Biochemist: How does a small protein grip a surface where greasy side chains lie among charged ones that are costly to take out of water? That is the problem this site on a Bacteroidota DUF4476 domain-containing protein poses.

The target: MKRLTSLLLLVLIWSACQPEGHPKGWQPLDLLPYGAPLTIMAPPGAEVKQGRMNSNLFKDVIIKGGDDYNVQLFIATALTNDIARLKNEQLSIVKRNRYFRRVVREDAAGFIYQMMIDSLPSYGFRFVKIQGDGEYTFQTGMGNIFTQEEAQLMYEAVK

The starting minibinder: MSSSSSSRSERIKEVRRKLKNPEVGESLQQYYRYFARFAHENPGIEKALKELRKIFRKRDRKSSIIKLARSIMRRLFRHVGNDDNAEELLEELE

Modelled complex:
Amino acid sequence: MKRLTSLLLLVLIWSACQPEGHPKGWQPLDLLPYGAPLTIMAPPGAEVKQGRMNSNLFKDVIIKGGDDYNVQLFIATALTNDIARLKNEQLSIVKRNRYFRRVVREDAAGFIYQMMIDSLPSYGFRFVKIQGDGEYTFQTGMGNIFTQEEAQLMYEAVK
Amino acid sequence: MSSSSSSRSERIKEVRRKLKNPEVGESLQQYYRYFARFAHENPGIEKALKELRKIFRKRDRKSSIIKLARSIMRRLFRHVGNDDNAEELLEELE
């Protein structure tokens, strides 16, 4: 009976491919209905809303899951494959925030950064993907103060 | 303990208020990036982006400057035919 061996192998492969570094209970969220051929991790019951832009040039989507999860996604046609350039453009944007303090983690396609507002730290992230003809930019959503752990969990959730 | 918790909540609200204008500035720069891709094809977009760039360089976000930014963004949306979300974007800029 080779079916049991094949099922065990499939389970092992599936378990080895599961991402780690997200809270228990977070689950895959398919963004294809919103215009992105991507799946991210999100809290159960996360709400997805059309953002402020909805055009064939670019649009944004807001994913909210309580006070600890607010992710904004910008969707556009890709004009370049240069991930490092796109990431550095995002870094320039956050560095113009007067409260920007430092980068706390920098990877090839994204980063986590600290802001300091009257001695209160807040953390955000940016992460860029190119997939097919699409450019996808994930960031911390507006209006929240996030801890470093919260920002890192969202960052890992969109990678 | 409870007093500290209430004071922290008020502090977080004030910090969110202070962060609002810098976050709007970041959004304007994101929209600038996307509209800039079409500036060479559209003189109206190019002109509006030059005006918008001046705004997100300013440190003081007076209501008159925000009103000007809203007008520029409305012009940009007309060039791309996306009026459905114009009012929500303009509220974000406030």

Structural biologist: The binder lays its long first helix across the target's strands, a helix and nearby loops, with support from its third and fourth helices. All structures and binding effects here are model predictions, not experimental findings.

Biochemist: Suppose we introduce L19→V/E26→D/Y34→R in the first helix. What happens to binding?

Structural biologist: Predicted binding decreases. V19 trades the target's M115 for Y99 and I117. The shorter D26 keeps a hydrogen bond to target N97 but loses the salt bridge to R126. R34 pairs with target E135, but gives up A76 and brings charge beside F58 and F74, which probably suit an aromatic ring better. Any of these edits could be responsible.

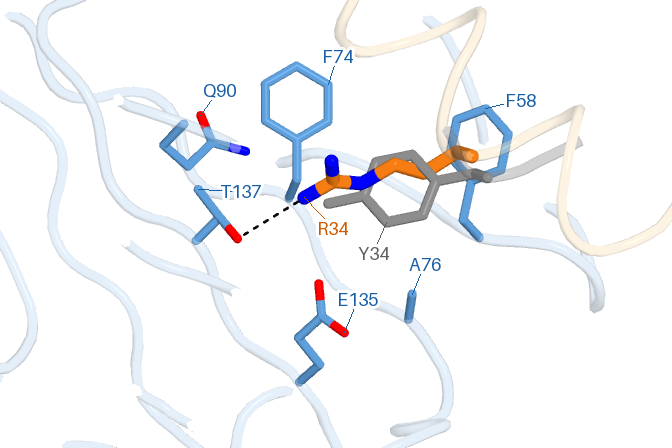
Binder Y34→R near target F58, F74, A76 and E135, with the old side chain gray, the new one orange and target residues blue. In every panel, a dashed line is a polar contact in that particular model; the discussion ignores those that don't recur across predictions.

Biochemist: Does E26→M/R37→K/E92→I do anything to binding at all?

Structural biologist: Yes, it is predicted to weaken it greatly, leaving no reliable pose. In the parent sequence, these residues form salt bridges with the target's R126, E135 and R52, respectively. Methionine and isoleucine cannot do that, and lysine may not reproduce arginine's hydrogen bond to the backbone of target T77.

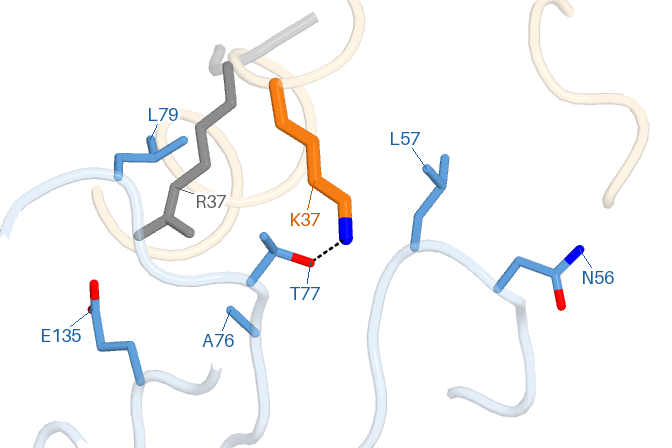
Binder R37→K near target T77, L79 and E135.

Biochemist: What happens to binding if we go with V15→L/K18→P/N82→L?

Structural biologist: Modelled binding gets much weaker, and the binder's placement becomes uncertain. V15 normally nestles against target I117, L120 and I145, while K18 pairs with target D118. Proline removes that charge and may distort the first helix, making it my main suspect. N82, in a binder loop, only grazes the target at this stage.

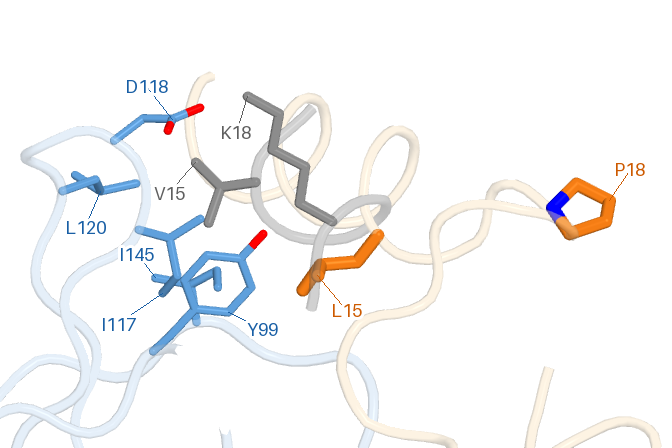
Binder V15→L/K18→P, overlaid on the parent's pose, near target Y99, I117, D118 and L120.

Biochemist: Say we introduce G25→R/Q29→E/R59→K. How does binding respond?

Structural biologist: Predicted binding increases, and this variant becomes the parent sequence. E29 still rests on the target helix at I93 and R96, but its hydrogen bond to R96 becomes a salt bridge, a plausible source of the gain. Neither R25 nor the loop residue K59 makes steady target contact, though replacing glycine may stabilize the first helix.

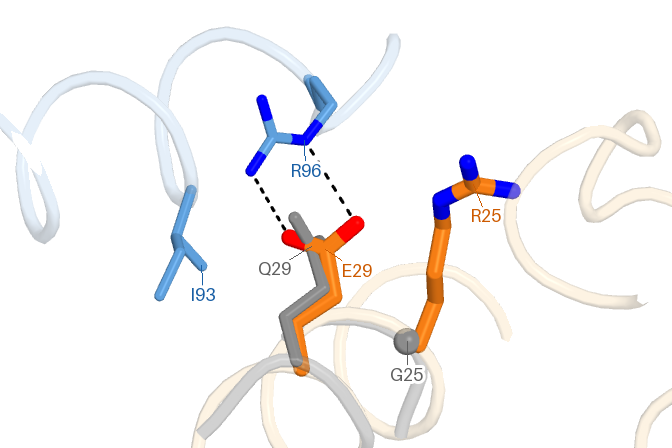
Binder Q29→E/G25→R, shown with target I93 and R96.

Biochemist: Does L89→F/E92→R/L93→I, at the binder's C-terminal end, affect binding at all?

Structural biologist: Not really; it is predicted to be neutral, so the parent sequence stays. Positions 89 and 92 both let go of target R52, but R92 finds a salt bridge with D60 and leans on I62. I93 only brushes target M142. The new contacts may offset the lost ones.

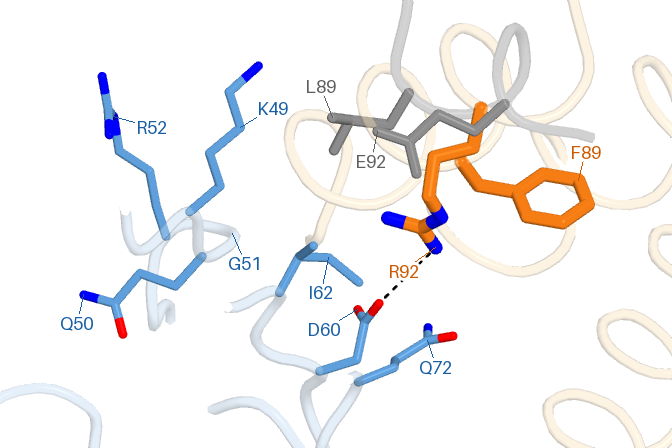
Binder E92→R/L89→F near target R52, D60 and I62.

Biochemist: And if we go with E26→K/Y31→E/F35→L?

Structural biologist: Expected binding gets far weaker, with no dependable pose. Lysine puts a positive charge where E26 pairs with target R126. In the parent sequence, Y31 lies against target F58 and F74 and hydrogen-bonds to D60, which glutamate would probably repel. Leucine also replaces a ring that touches target M53 and F58.

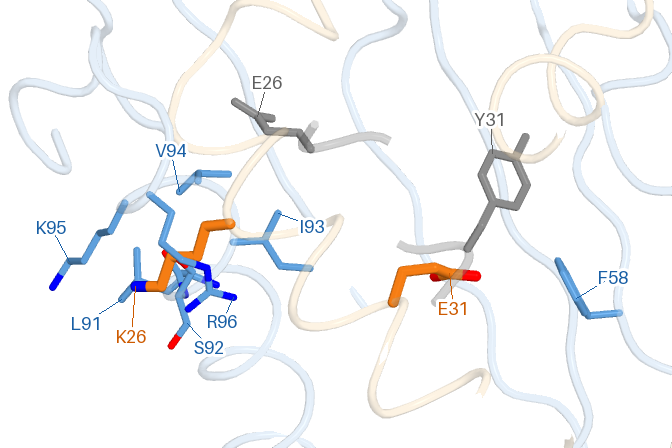
Binder Y31→E/E26→K, overlaid on the parent's pose, with target F58, I93 and V94.

Biochemist: Suppose we introduce E23→R/Y31→V/N82→E. What happens?

Structural biologist: Computed binding decreases sharply, and no pose is convincing. Valine lacks both Y31's broad ring and its hydroxyl. E23 ordinarily touches target M142 and hydrogen-bonds to the G143 backbone, while N82 in this parent bonds to the backbone of target R52 and N54. Such bonds need the right reach and polarity, which the replacements may lack.

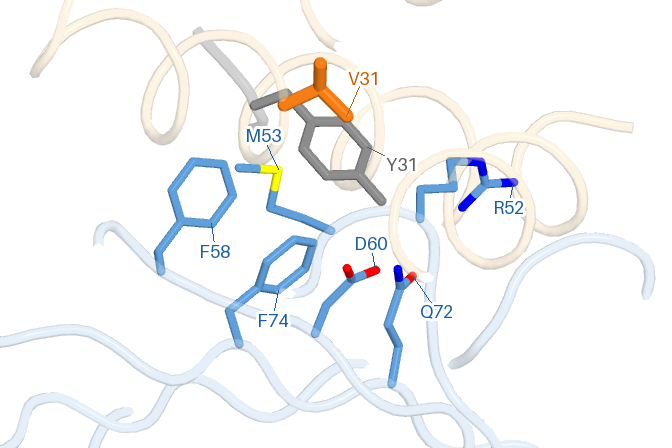
Binder Y31→V, overlaid on the parent's pose, near target F58, D60 and F74.

Biochemist: Does V15→Q/E29→R/F77→M do anything to binding?

Structural biologist: Yes, it is predicted to weaken it severely, again without a trustworthy pose. R29 would face the target's R96 with like charge. Glutamine brings a polar group to the greasy patch around target I117, and methionine replaces the third-helix ring resting on target M53. Each could contribute.

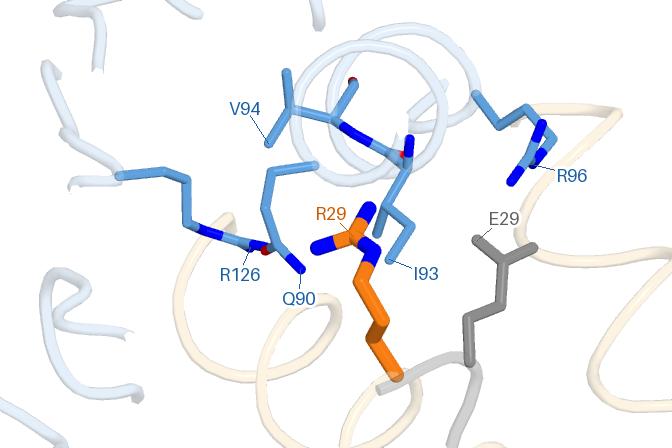
Binder E29→R, overlaid on the parent's pose, near target I93 and R96.

Biochemist: What happens to binding with S27→I/F35→L/L89→I?

Structural biologist: Nothing really; predicted binding is roughly unchanged, and the parent sequence stands. I27 makes fuller contact with target M142 than serine does, L35 keeps F58 but loses M53, and I89 stays on R52. Leucine seems tolerable at 35, which points toward E26→K or Y31→E in the earlier variant that contains it.

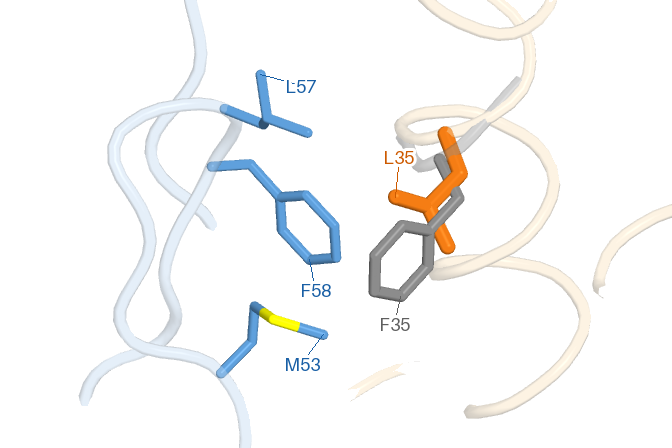
Binder F35→L near target M53, L57 and F58.

Biochemist: Say we introduce S3→Y/P22→I/R33→Y. What does binding do?

Structural biologist: Modelled binding increases, making this the parent sequence. Y33 gives up arginine's salt bridges to target E89 and E135, but lies against E89 and I93 and hydrogen-bonds to E89. Tyrosine may suit that mixed surface. I22 touches target N97 and Y99, where proline touches R98 and Y99, and probably makes a more regular helix. Y3 has no lasting target contact. Elsewhere, binder Q30 gains a hydrogen bond to target R126, so the credit is hard to assign.

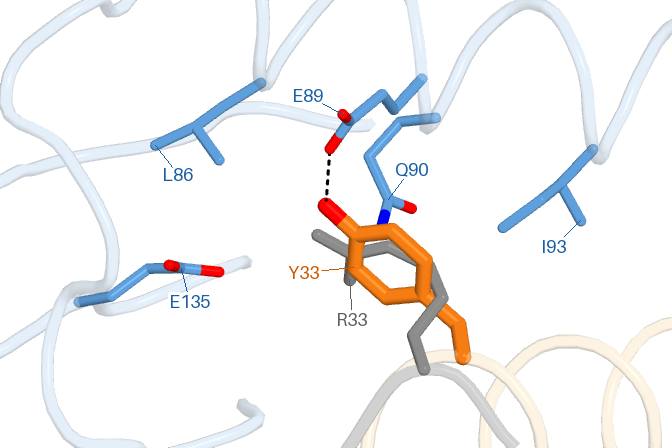
Binder R33→Y near target E89, I93 and E135.

Biochemist: Does E23→A/E26→M/Q30→R change binding at all?

Structural biologist: Yes, it weakens predicted binding greatly. A23 loses the backbone hydrogen bond to target G143. M26 touches target V94 and N97 but forfeits glutamate's hydrogen bond to Y113 and salt bridge to R126. R30 keeps target F74 and Q139, yet loses its bonds to Q90 and R126. The target's R126 thus loses an acidic partner and gains a positive neighbor, probably a costly exchange.

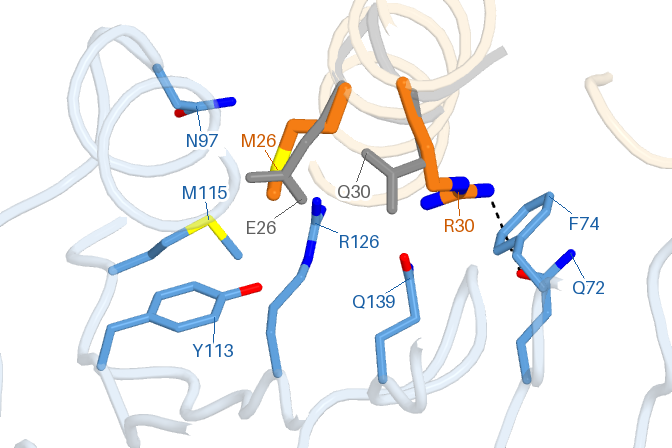
Binder Q30→R/E26→M near target F74, Y113, R126 and Q139.

Biochemist: What if we go with Q30→R/D84→L/L89→I?

Structural biologist: Predicted binding gets much weaker, and the pose shifts. R30 retains target F74 but none of glutamine's hydrogen bonds. In the fourth helix, L84 skims target S55, and I89 moves from G51 to M53. Since L89→I also appears in a neutral variant, I suspect arginine, now seen to fare badly with E26 still present.

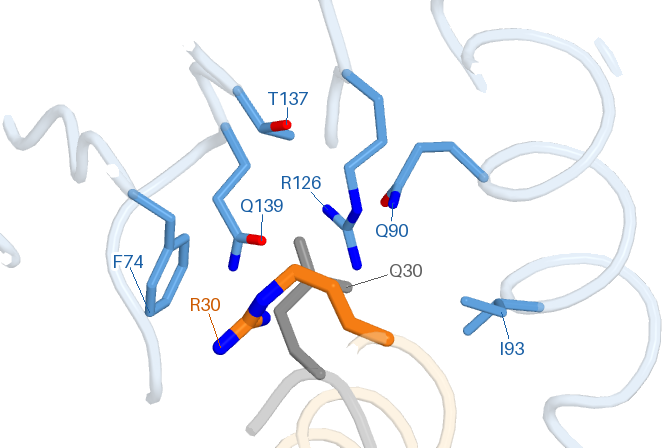
Binder Q30→R near target F74, Q90, R126 and Q139.

Biochemist: Suppose we introduce E26→Q/E29→D/F38→V. What happens to binding?

Structural biologist: Computed binding decreases. Q26 keeps glutamate's shape without its charge, and only hovers near target Y113 and R126. D29 keeps the charge but is shorter, and loses the salt bridge to target R96. V38 still touches target L57. Together, this suggests that the acids need both charge and reach.

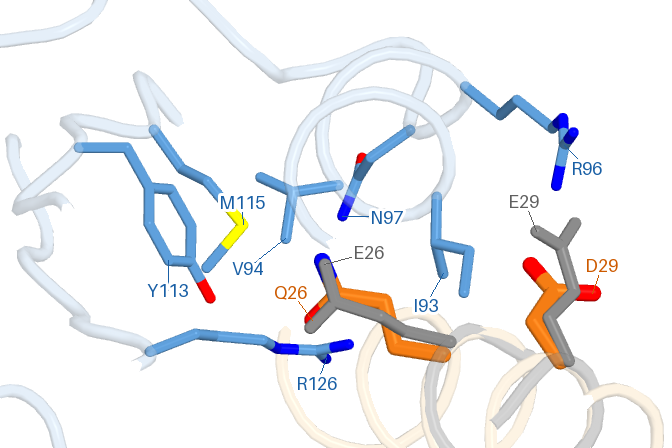
Binder E26→Q/E29→D near target R96, Y113 and R126.

Biochemist: Does N82→L/A86→P/L93→I do anything to binding?

Structural biologist: Yes, it is expected to weaken it. L82 rests along the target loop from M53 to S55, but its side chain cannot replace asparagine's hydrogen bonds to the backbone. P86 loses target R52 and may disturb the fourth helix, while I93 loses R52 and M142.

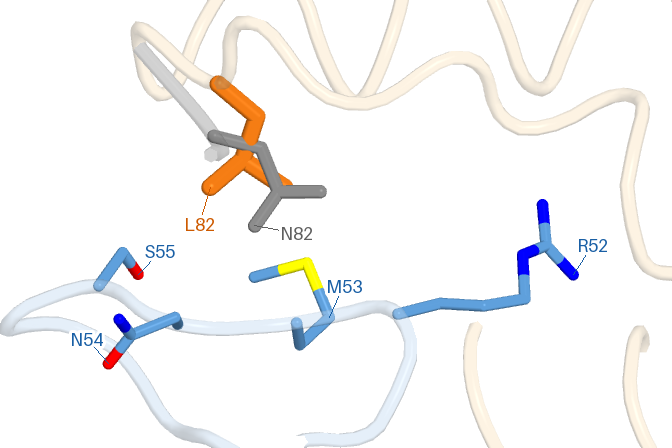
Binder N82→L near target R52, M53, N54 and S55.

Biochemist: What happens to binding if we go with Q30→Y/Y34→L/L89→T?

Structural biologist: Predicted binding gets far weaker. Y30 touches target F74 and hydrogen-bonds to T137, but drops the bonds to Q90, R126 and Q139. L34 keeps only target F58, losing F74, A76 and T137, and T89 leaves G51. Binder Y31 also loses target F58 and D60, suggesting that the disruption spreads across the aromatic center.

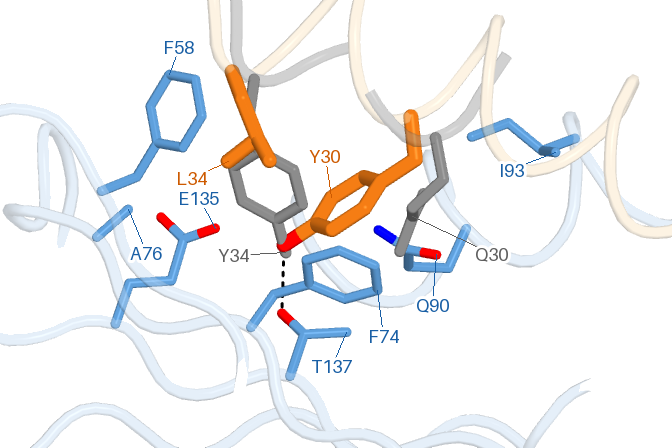
Binder Q30→Y/Y34→L near target F58, F74, Q90 and T137.

Biochemist: Which design comes out best overall?

Structural biologist: The one carrying G25→R/Q29→E/R59→K and S3→Y/P22→I/R33→Y. It is predicted to bind far better than the start, with a confidently modelled interface.

Its sequence: MSYSSSSRSERIKEVRRKLKNIEVRESLEQYYYYFARFAHENPGIEKALKELRKIFRKKDRKSSIIKLARSIMRRLFRHVGNDDNAEELLEELE

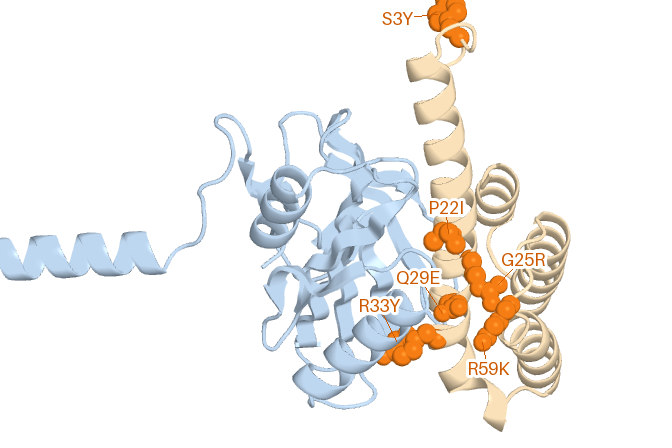
The final complex, with the target pale blue, the binder pale orange and side chains that differ from the start as orange spheres.

Biochemist: So what does this target want from a binder?

Structural biologist: The edits come in groups, so each preference is an inference. The predictions favor a first helix with tyrosines at 31 and 34, covering target F58 and F74 while hydrogen-bonding to D60 and T137. Beside them, they favor a neutral glutamine at 30 for target Q90, R126 and Q139, and full-length glutamates at 26 and 29 for target R126 and R96.

Around that center, the favored binder has Y33 against target E89 and I93, and nonpolar V15, L19 and I22 along the patch from I117 to Y99. It keeps K18 and R37 for target D118 and E135, and E23 and N82 for bonds to the target's loop backbones. Binder positions 35, 89 and 92 look more forgiving.

The predictions argue against positive charge at 26, 29 or 30, shortening or neutralizing the glutamates at 26 and 29, replacing the central tyrosines, and putting proline in the contacting helices.